Nanobody design against a cyanobacterial DUF433 protein

The target is a DUF433 domain-containing protein from Cyanophyceae, possibly just one domain of it.

Target sequence: MNAKLVNSLVQIIESLTPEEQSLLFERLHNNTIQVTPGVCGGQPRIRNTRIPVWTLVAFRQQGADDEELLRNYPTLNPADLSATWLYYEQHREECDRVIASLNEDRDD

Starting nanobody, numbered sequentially rather than by an antibody scheme: QVQLQESGGGLVQPGGSLRLSCAASGTTLKKHIVGWYRQAPGKERELVASILSGNRTQYAESVEGRFTISRDNVKNTLYLQMNSLKPEDTAMYYCRDFRSKSWGQGTQVTVSS

Here is the predicted structure of the unmutated complex.
Amino acid sequence: MNAKLVNSLVQIIESLTPEEQSLLFERLHNNTIQVTPGVCGGQPRIRNTRIPVWTLVAFRQQGADDEELLRNYPTLNPADLSATWLYYEQHREECDRVIASLNEDRDD
Amino acid sequence: QVQLQESGGGLVQPGGSLRLSCAASGTTLKKHIVGWYRQAPGKERELVASILSGNRTQYAESVEGRFTISRDNVKNTLYLQMNSLKPEDTAMYYCRDFRSKSWGQGTQVTVSS
């Protein structure tokens, strides 16, 4: 753990204007959630992985917590999950529609 | 009361095959996210395969192409077909139903010559 580096980053971030902080967080989130035609069917995914956002949301809706998800997907880190939950909140209706349609498309 | 019971483990030679079963009672597995985990001695339990929403399947990289997860909703049973078994597949295998947060008691798979 390099606490001096972390403290320095905090000081830099705190010196930014509110507009610059918003831009920083927007760019960090854009780097975490990727949408690429032909990858995961064009669904949002985590960074350069093949793990779709909607898959993680579906696990959480069925009771998985962050620690279990990180264990099940060792390529993910806690910031990836934070970005996923934020992306879900920003796209809730789309995500809920997609998850519901997957359940409806499967009749016994 | 939810119960999951695994079966089908055993001793097998490298390259062999086994089919694990997990019978569920007290809940239905239909539309649940379900999966198989394994735990080798001295290691953490790891997810091996899962069935997701829309019956999509996922596999750990170490087993992709060799293992197949499936579910029979009529029998309320989860399966794991394991082909081309390797010594590193030796572990206790557990099924899990995420919705009910239930685990089975496990079935041992041992791959050795």
């Amino acid at each position: 753990m390099n606490a001096k580096l972390v403290n320095s980053l905090v000081q830099i971030i705190e010196s930014l204007t509110p507009e610059e902080q918003s831009l920083l967080f927007e760019r960090l989130h854009n780097n975490t959630i990727q949408v690429t035609p032909g990858v995961c069917g064009g669904q949002p995914r985590i960074r350069n992985t093949r793990i779709p956002v909607w898959t993680l949301v579906a696990f959480r809706q069925q009771g998985a917590d962050d620690e279990e998800l990180l264990r099940n997907y060792p390529t993910l880190n806690p910031a990836d999950l934070s970005a996923t939950w934020l992306y879900y909140e920003q796209h809730r209706e789309e995500c809920d529609r997609v998850i519901a349609s997957l359940n409806e498309d499967r009749d016994d | 009361q939810v119960q999951l019971q695994e079966s089908g483990g055993g001793l097998v030679q490298p390259g062999g095959s086994l089919r694990l079963s997990c019978a569920a009672s007290g809940t239905t597995l239909k539309k649940h996210i379900v999966g198989w985990y394994r735990q080798a001695p001295g290691k953490e339990r790891e997810l091996v395969a899962s069935i997701l929403s829309g019956n999509r399947t996922q596999y750990a990289e170490s087993v992709e192409g060799r293992f197949t997860i499936s579910r029979d909703n009529v029998k309320n049973t989860l399966y794991l077909q394991m082909n081309s078994l390797k010594p590193e597949d030796t572990a206790m295998y557990y099924c899990r139903d995420f919705r009910s947060k239930s685990w089975g008691q496990g079935t041992q798979v041992t791959v050795s010559s």

Every structure and binding outcome here is a computed prediction, with no experimental measurement behind it.

1. Following R56→H in CDR2 and K101→R in CDR3, how does the binder compare with the starting design? It is predicted to bind comparably. One edit largely removes a positive charge and the other preserves one. Neither design has a reliable placement on the target, so there are no contacts to compare, and the starting design remains the current lead.

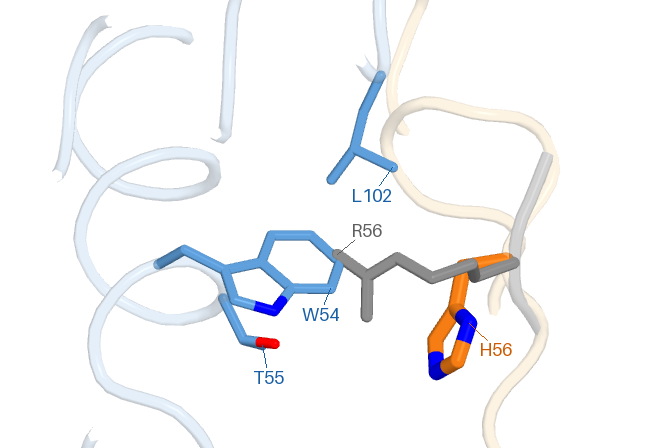
R56→H with target W54, T55 and L102; close-ups show the old side chain in gray, the new one in orange and target residues in blue. Only one of the repeated predictions is pictured each time, with dashes for its possible hydrogen bonds; only those that persist from model to model count as bonds in the text.

2. Could F98→S in CDR3 give the binder a tighter hold on the target? No, the predicted hold stays similar. A large aromatic side chain becomes small and polar, but the binder's position is uncertain either way. The edit is not kept.

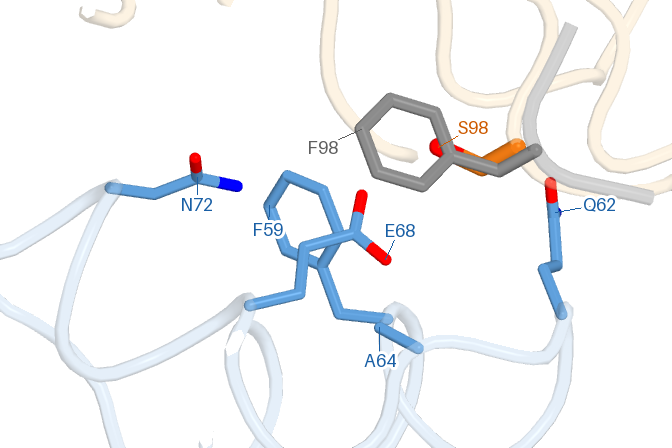
F98→S with target F59, Q62, E68 and N72.

3. Is the CDR2 pair S53→K and G54→N harmful or helpful? Harmful to predicted binding, apparently. The edits add bulk and a charge while removing a flexible glycine. With no dependable pose, neither can be singled out, and both are dropped.

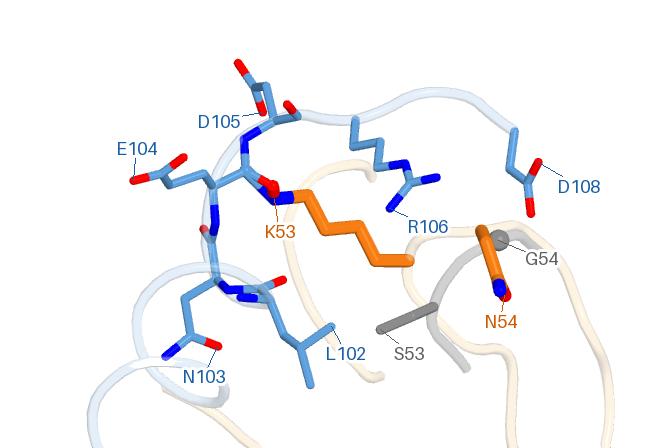
S53→K and G54→N with target L102, N103, E104 and D105, the old binder laid onto the new pose.

4. With G54→T alone, how does the binder compare with the current lead? It is predicted to bind worse, so glycine stays. There are still no trustworthy contacts to explain this. Glycine can adopt backbone angles that branched threonine resists, and CDR2 may need that freedom.

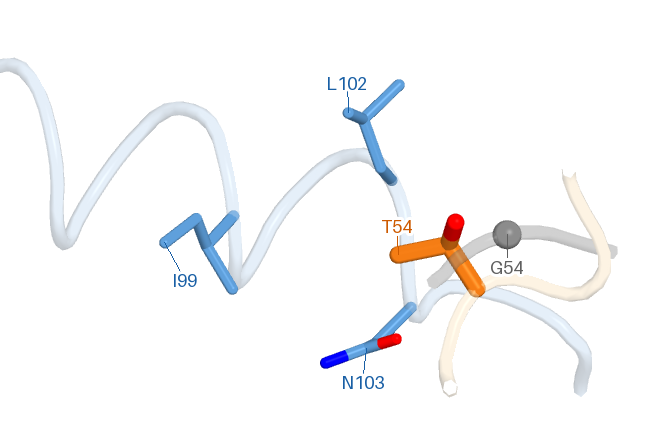
G54→T with target I99, L102 and N103.

5. Could I33→Q in CDR1 and N55→D in CDR2 tighten the hold? No, a looser hold is predicted, and neither is kept. A hydrophobic side chain turns polar and a neutral one turns acidic, but the placement is too uncertain to say which matters.

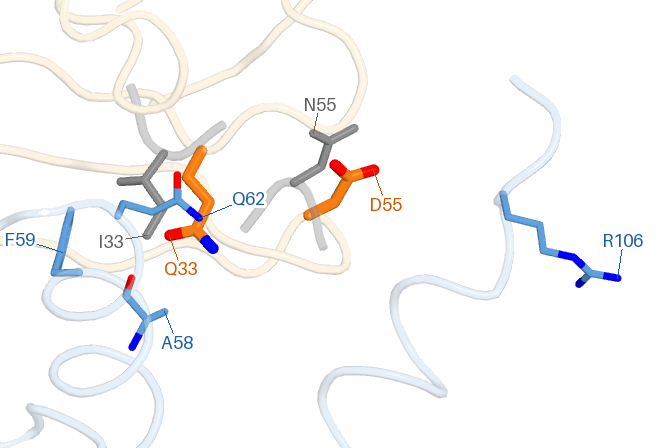
I33→Q and N55→D with target A58, F59, Q62 and R106.

6. Do L52→K in CDR2 and F98→Y in CDR3 harm or help? Together they appear to harm predicted binding. Both make a hydrophobic position more polar, through a charge or a hydroxyl. No credible interface emerges to account for the loss, and the current lead is unchanged.

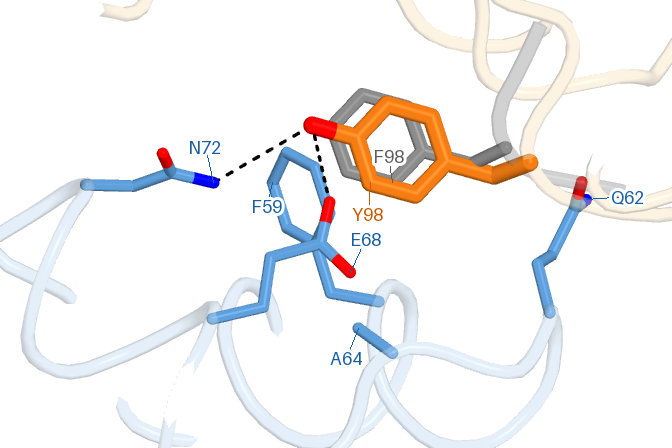
F98→Y with target F59, Q62, E68 and N72.

7. After H32→D and I33→Y in CDR1, how does the binder compare? It is expected to bind worse than the current lead. An acid and a large ring arrive side by side, and the pose remains unresolved, leaving the cause unknown. Both edits are discarded.

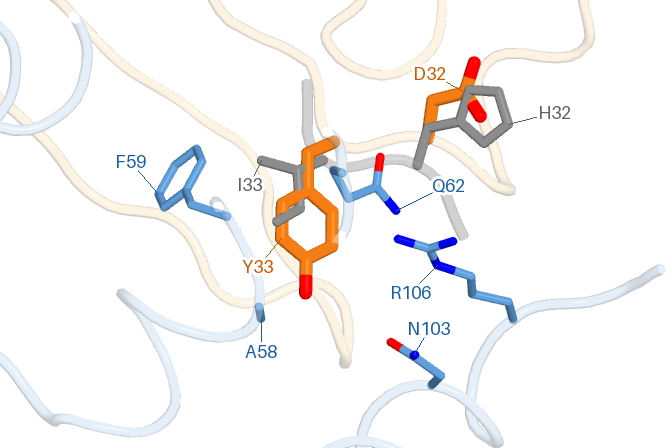
I33→Y and H32→D with target A58, F59, Q62 and N103.

8. Could K31→N in CDR1 and L52→F in CDR2 give a tighter hold? Yes, a tighter hold is predicted, and this candidate becomes the current lead. The binder now has a well-defined pose. Its F52 rests against target W54, A58 and F59, a hydrophobic helical patch that plausibly suits a broad aromatic ring. Its N31 makes a backbone hydrogen bond with target Q62. Because the edits arrive together, they share the credit.

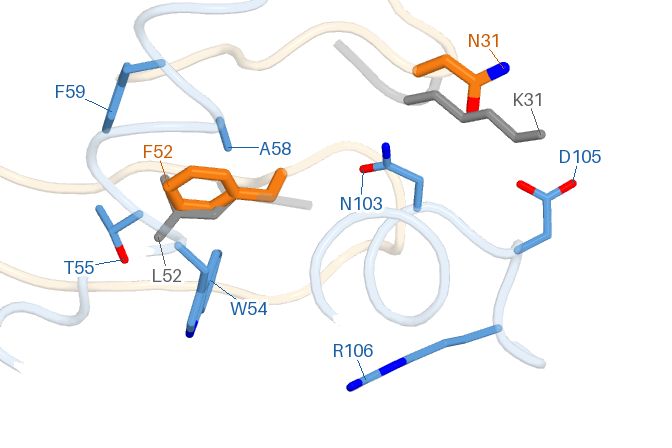
L52→F and K31→N with target W54, A58, F59 and N103.

9. Is F52→Y harmful or helpful? Very harmful, according to the prediction. The binder's F52 lies against target W54, A58 and F59, whereas with tyrosine the whole pose becomes uncertain. The only difference is a hydroxyl, which suggests that this patch has no room or no bonding partner for a polar tip. Phenylalanine stays.

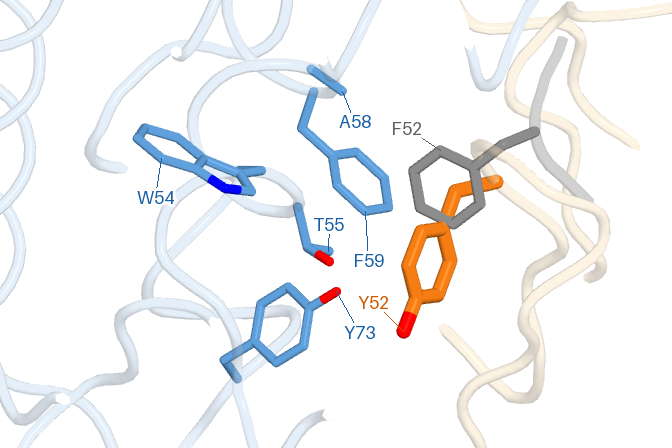
F52→Y with target W54, T55, A58 and F59.

10. Following F52→Y together with G54→R, how does the binder compare with the current lead? It is predicted to bind worse, and the pair is rejected. In the current lead, the backbone of binder G54 hydrogen-bonds to the backbone of target L102, an approach that a long arginine might disturb. Neither that bond nor the ring contacts at binder position 52 can be established in this candidate. Tyrosine alone already unsettles the pose, so arginine's part is unclear.

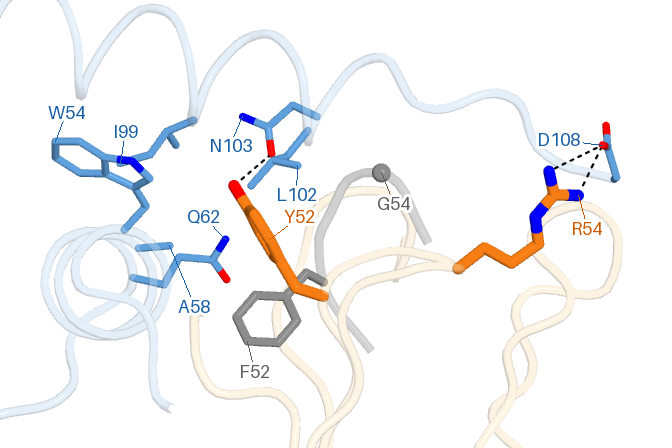
F52→Y and G54→R with target W54, A58, L102 and N103.

11. Could I33→Y and the CDR2 edit Q58→N strengthen the hold? No, the predicted hold is much looser, and both are dropped. In the current lead, binder I33 nestles against target A58, F59 and Q62 and makes a backbone hydrogen bond with Q62. Binder Q58 hydrogen-bonds to target T55 and Y73. The candidate has no reliable pose; tyrosine may crowd the helix, asparagine may fall short of its partners, or both.

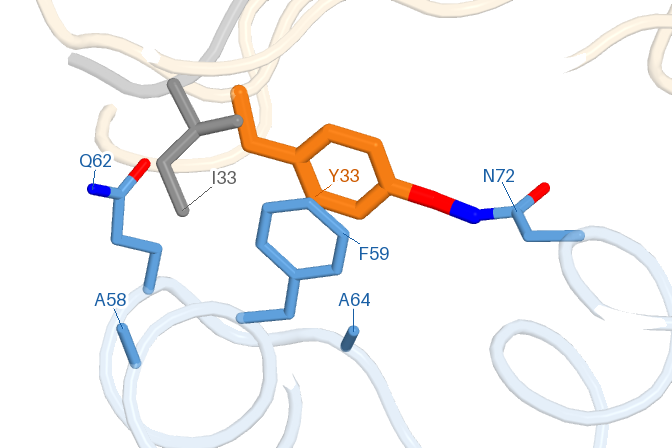
I33→Y with target A58, F59 and Q62.

12. Is N31→K combined with Q58→N harmful or helpful? Harmful, apparently, since predicted binding weakens. Binder position 31 returns to its original lysine, and position 58 keeps its amide on a shorter arm. The pose becomes doubtful, along with the hydrogen bonds to target Q62, T55 and Y73. Binder F52 is still present, so it evidently cannot secure the interface regardless of the other residues. The current lead stands.

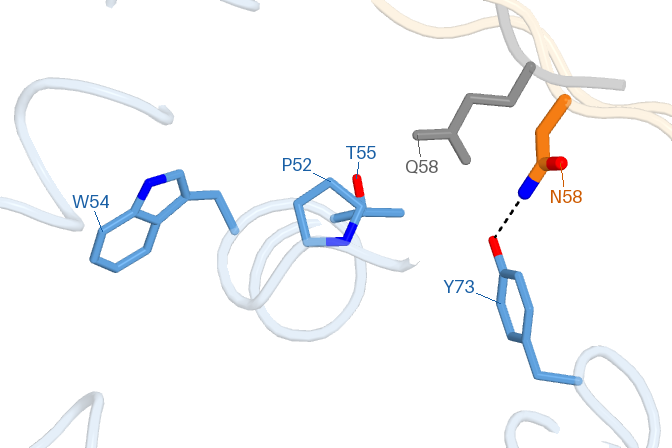
Q58→N with target P52, W54, T55 and Y73.

13. With S53→G and N55→S in CDR2, how does the binder compare? It is predicted to bind far better, and this candidate becomes the current lead. Binder S53 had touched and hydrogen-bonded to target N103, while glycine only grazes L102 and N103. Binder N55 had brushed target R106, while serine has no lasting partner. These local losses do not explain the gain. Smaller residues may let the loop settle more comfortably, and binder N31 now lies against target N103, but the two edits' contributions cannot be separated.

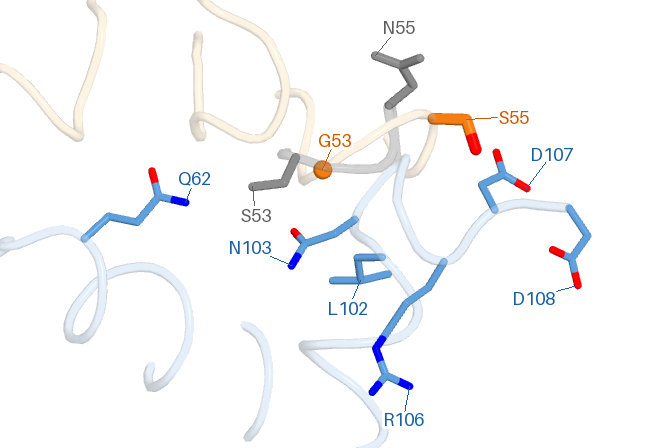
S53→G and N55→S with target L102, N103 and R106.

14. Could N31→T and S55→Y give a tighter hold? No, a far looser one is predicted, and neither is kept. Binder N31 bonds through the backbone to target Q62 and leans on N103, while binder S55 has no consistent contact. After the edits, the binder cannot be placed with confidence. Branching at position 31 could distort CDR1, or bulk at position 55 could obstruct CDR2.

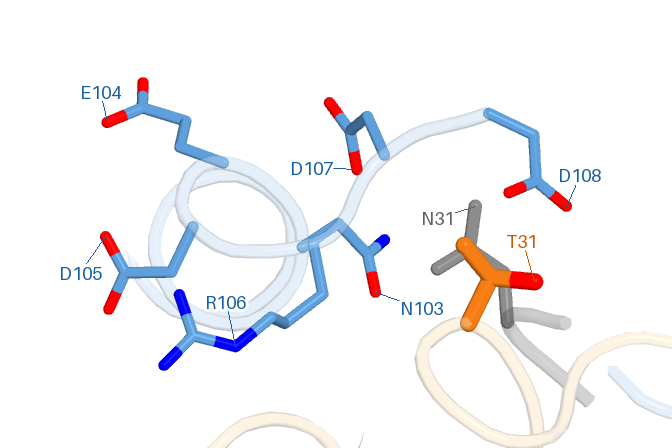
N31→T with target N103, E104, D105 and R106.

15. Is I33→Y by itself harmful or helpful? Strongly harmful to predicted binding, it appears. Isoleucine's fit against target A58, F59 and Q62, with its backbone hydrogen bond to Q62, gives way to an uncertain pose. This isolates an edit shared by candidates 7 and 11, both also predicted to bind worse. The likely reading is that the site favors a compact hydrophobic side chain over a long, polar-tipped ring. Isoleucine stays.

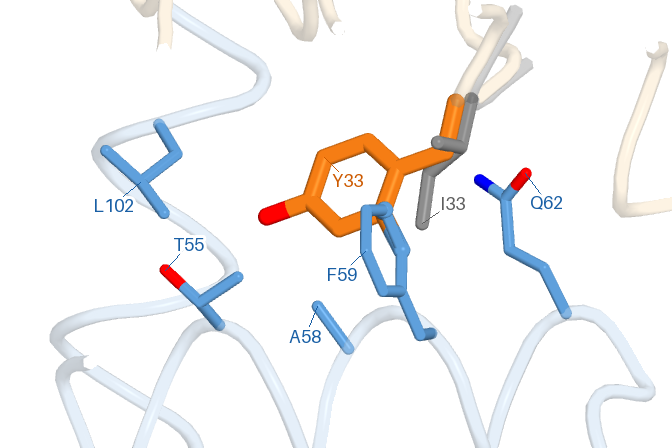
I33→Y with target T55, A58, F59 and Q62.

16. Following Q58→R and F98→L, how does the binder compare with the current lead? It is predicted to bind far worse, so both are discarded. Binder Q58 hydrogen-bonds to target T55, and binder F98 sits against target F59 and E68, but the candidate has no dependable placement. A longer, charged arginine may be a poor replacement for the amide, although this pair alone cannot assign the blame.

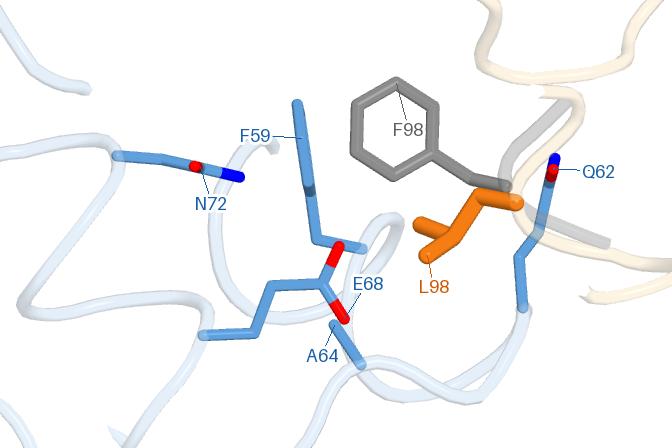
F98→L with target F59, Q62, E68 and N72.

17. Could H32→T in CDR1 tighten the hold? No, the modelled hold is much looser, and histidine stays. Binder H32 makes only glancing contact with target Q62, too little to explain why threonine leaves the pose undefined. Histidine may instead help shape the loop so that its neighbors, N31 and I33, meet the target.

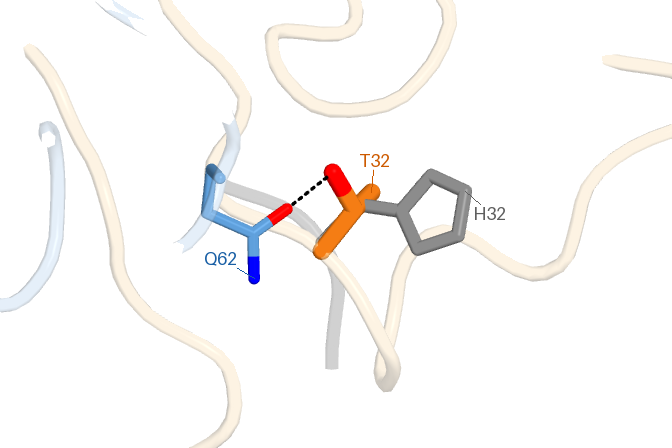
H32→T with target Q62.

18. Are N31→Y and R56→S harmful or helpful? Together they look very harmful to predicted binding, and they are not kept. Binder Y31 preserves asparagine's contacts with target Q62 and N103. Binder R56, however, had lain along target W54 and L102, and serine merely skims T55. Binder F52 also leaves target W54, T55 and F59 for I99 and N103, while binder K30 picks up target R106. Losing arginine's long side chain may let the ring slip from its patch, though the bulk of Y31 could also drive the shift.

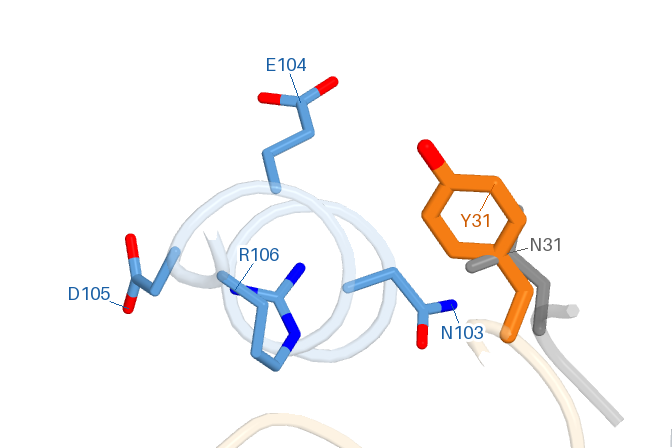
N31→Y with target N103, E104, D105 and R106.

19. With F98→S, how does the binder compare with the current lead? It is predicted to bind better, and the edit is kept. Binder F98 had pressed against target F59 and E68, whereas serine only lightly meets F59 and Q62. Elsewhere, binder L47 gains contact with target Y73, and binder K101 with target G63. Removing the ring may let these regions move closer. The same edit makes little difference in candidate 2, perhaps because there is no settled interface there to refine.

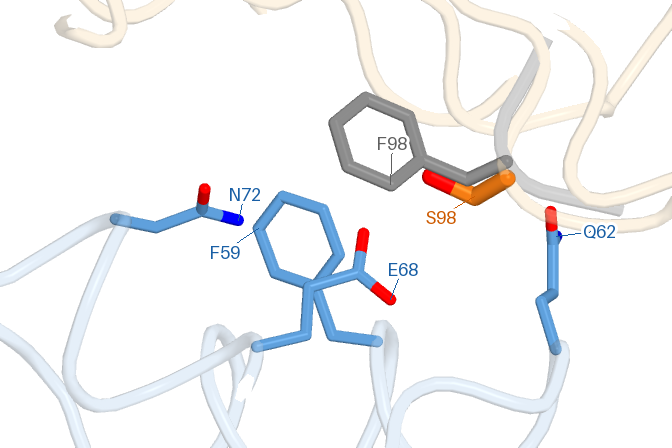
F98→S with target F59, Q62, E68 and N72.

Candidate 19 is the best design overall. It carries K31→N, L52→F, S53→G, N55→S and F98→S, has a confidently modelled interface, and is predicted to bind far better than the start.

Final sequence: QVQLQESGGGLVQPGGSLRLSCAASGTTLKNHIVGWYRQAPGKERELVASIFGGSRTQYAESVEGRFTISRDNVKNTLYLQMNSLKPEDTAMYYCRDSRSKSWGQGTQVTVSS

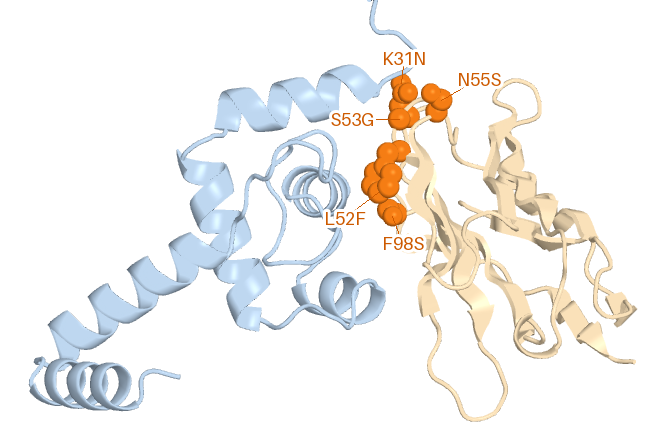
The whole final complex, with the target in pale blue, the binder in pale orange and side chains that differ from the start as orange spheres.

The predictions favor a binder that covers the target's helical patch at W54, T55, A58 and F59 with well-fitted hydrophobic side chains. Binder position 52 does best with phenylalanine, and position 33, which also meets target Q62, with isoleucine. Alongside them, the long side chain of binder R56 lies against target W54 and L102.

Polar contacts surround this core. Binder N31 and I33 make backbone hydrogen bonds with target Q62, and binder Q58 bonds to target T55. The target's E104 loop is met by binder K30, N31 and framework N73. On another side, framework Y37 bonds to target N72, and framework L47 touches target N72 and Y73. In CDR3, R96 forms a salt bridge with target E68, R99 rests on target Q62, and K101 bonds to the backbone of target G63. Most of these supporting residues are never edited alone, so their individual importance is uncertain.

Elsewhere the predictions favor small residues: glycine at binder position 54 for its backbone bond to target L102, glycine and serine as a pair at 53 and 55, and serine at 98 once the pose is established. The clearest things to avoid are tyrosine at binder position 33 or 52 and threonine at 32 or 54, each of which weakens predicted binding on its own. Replacing binder N31, R56 or Q58 also looks risky, although that evidence comes only from combined edits.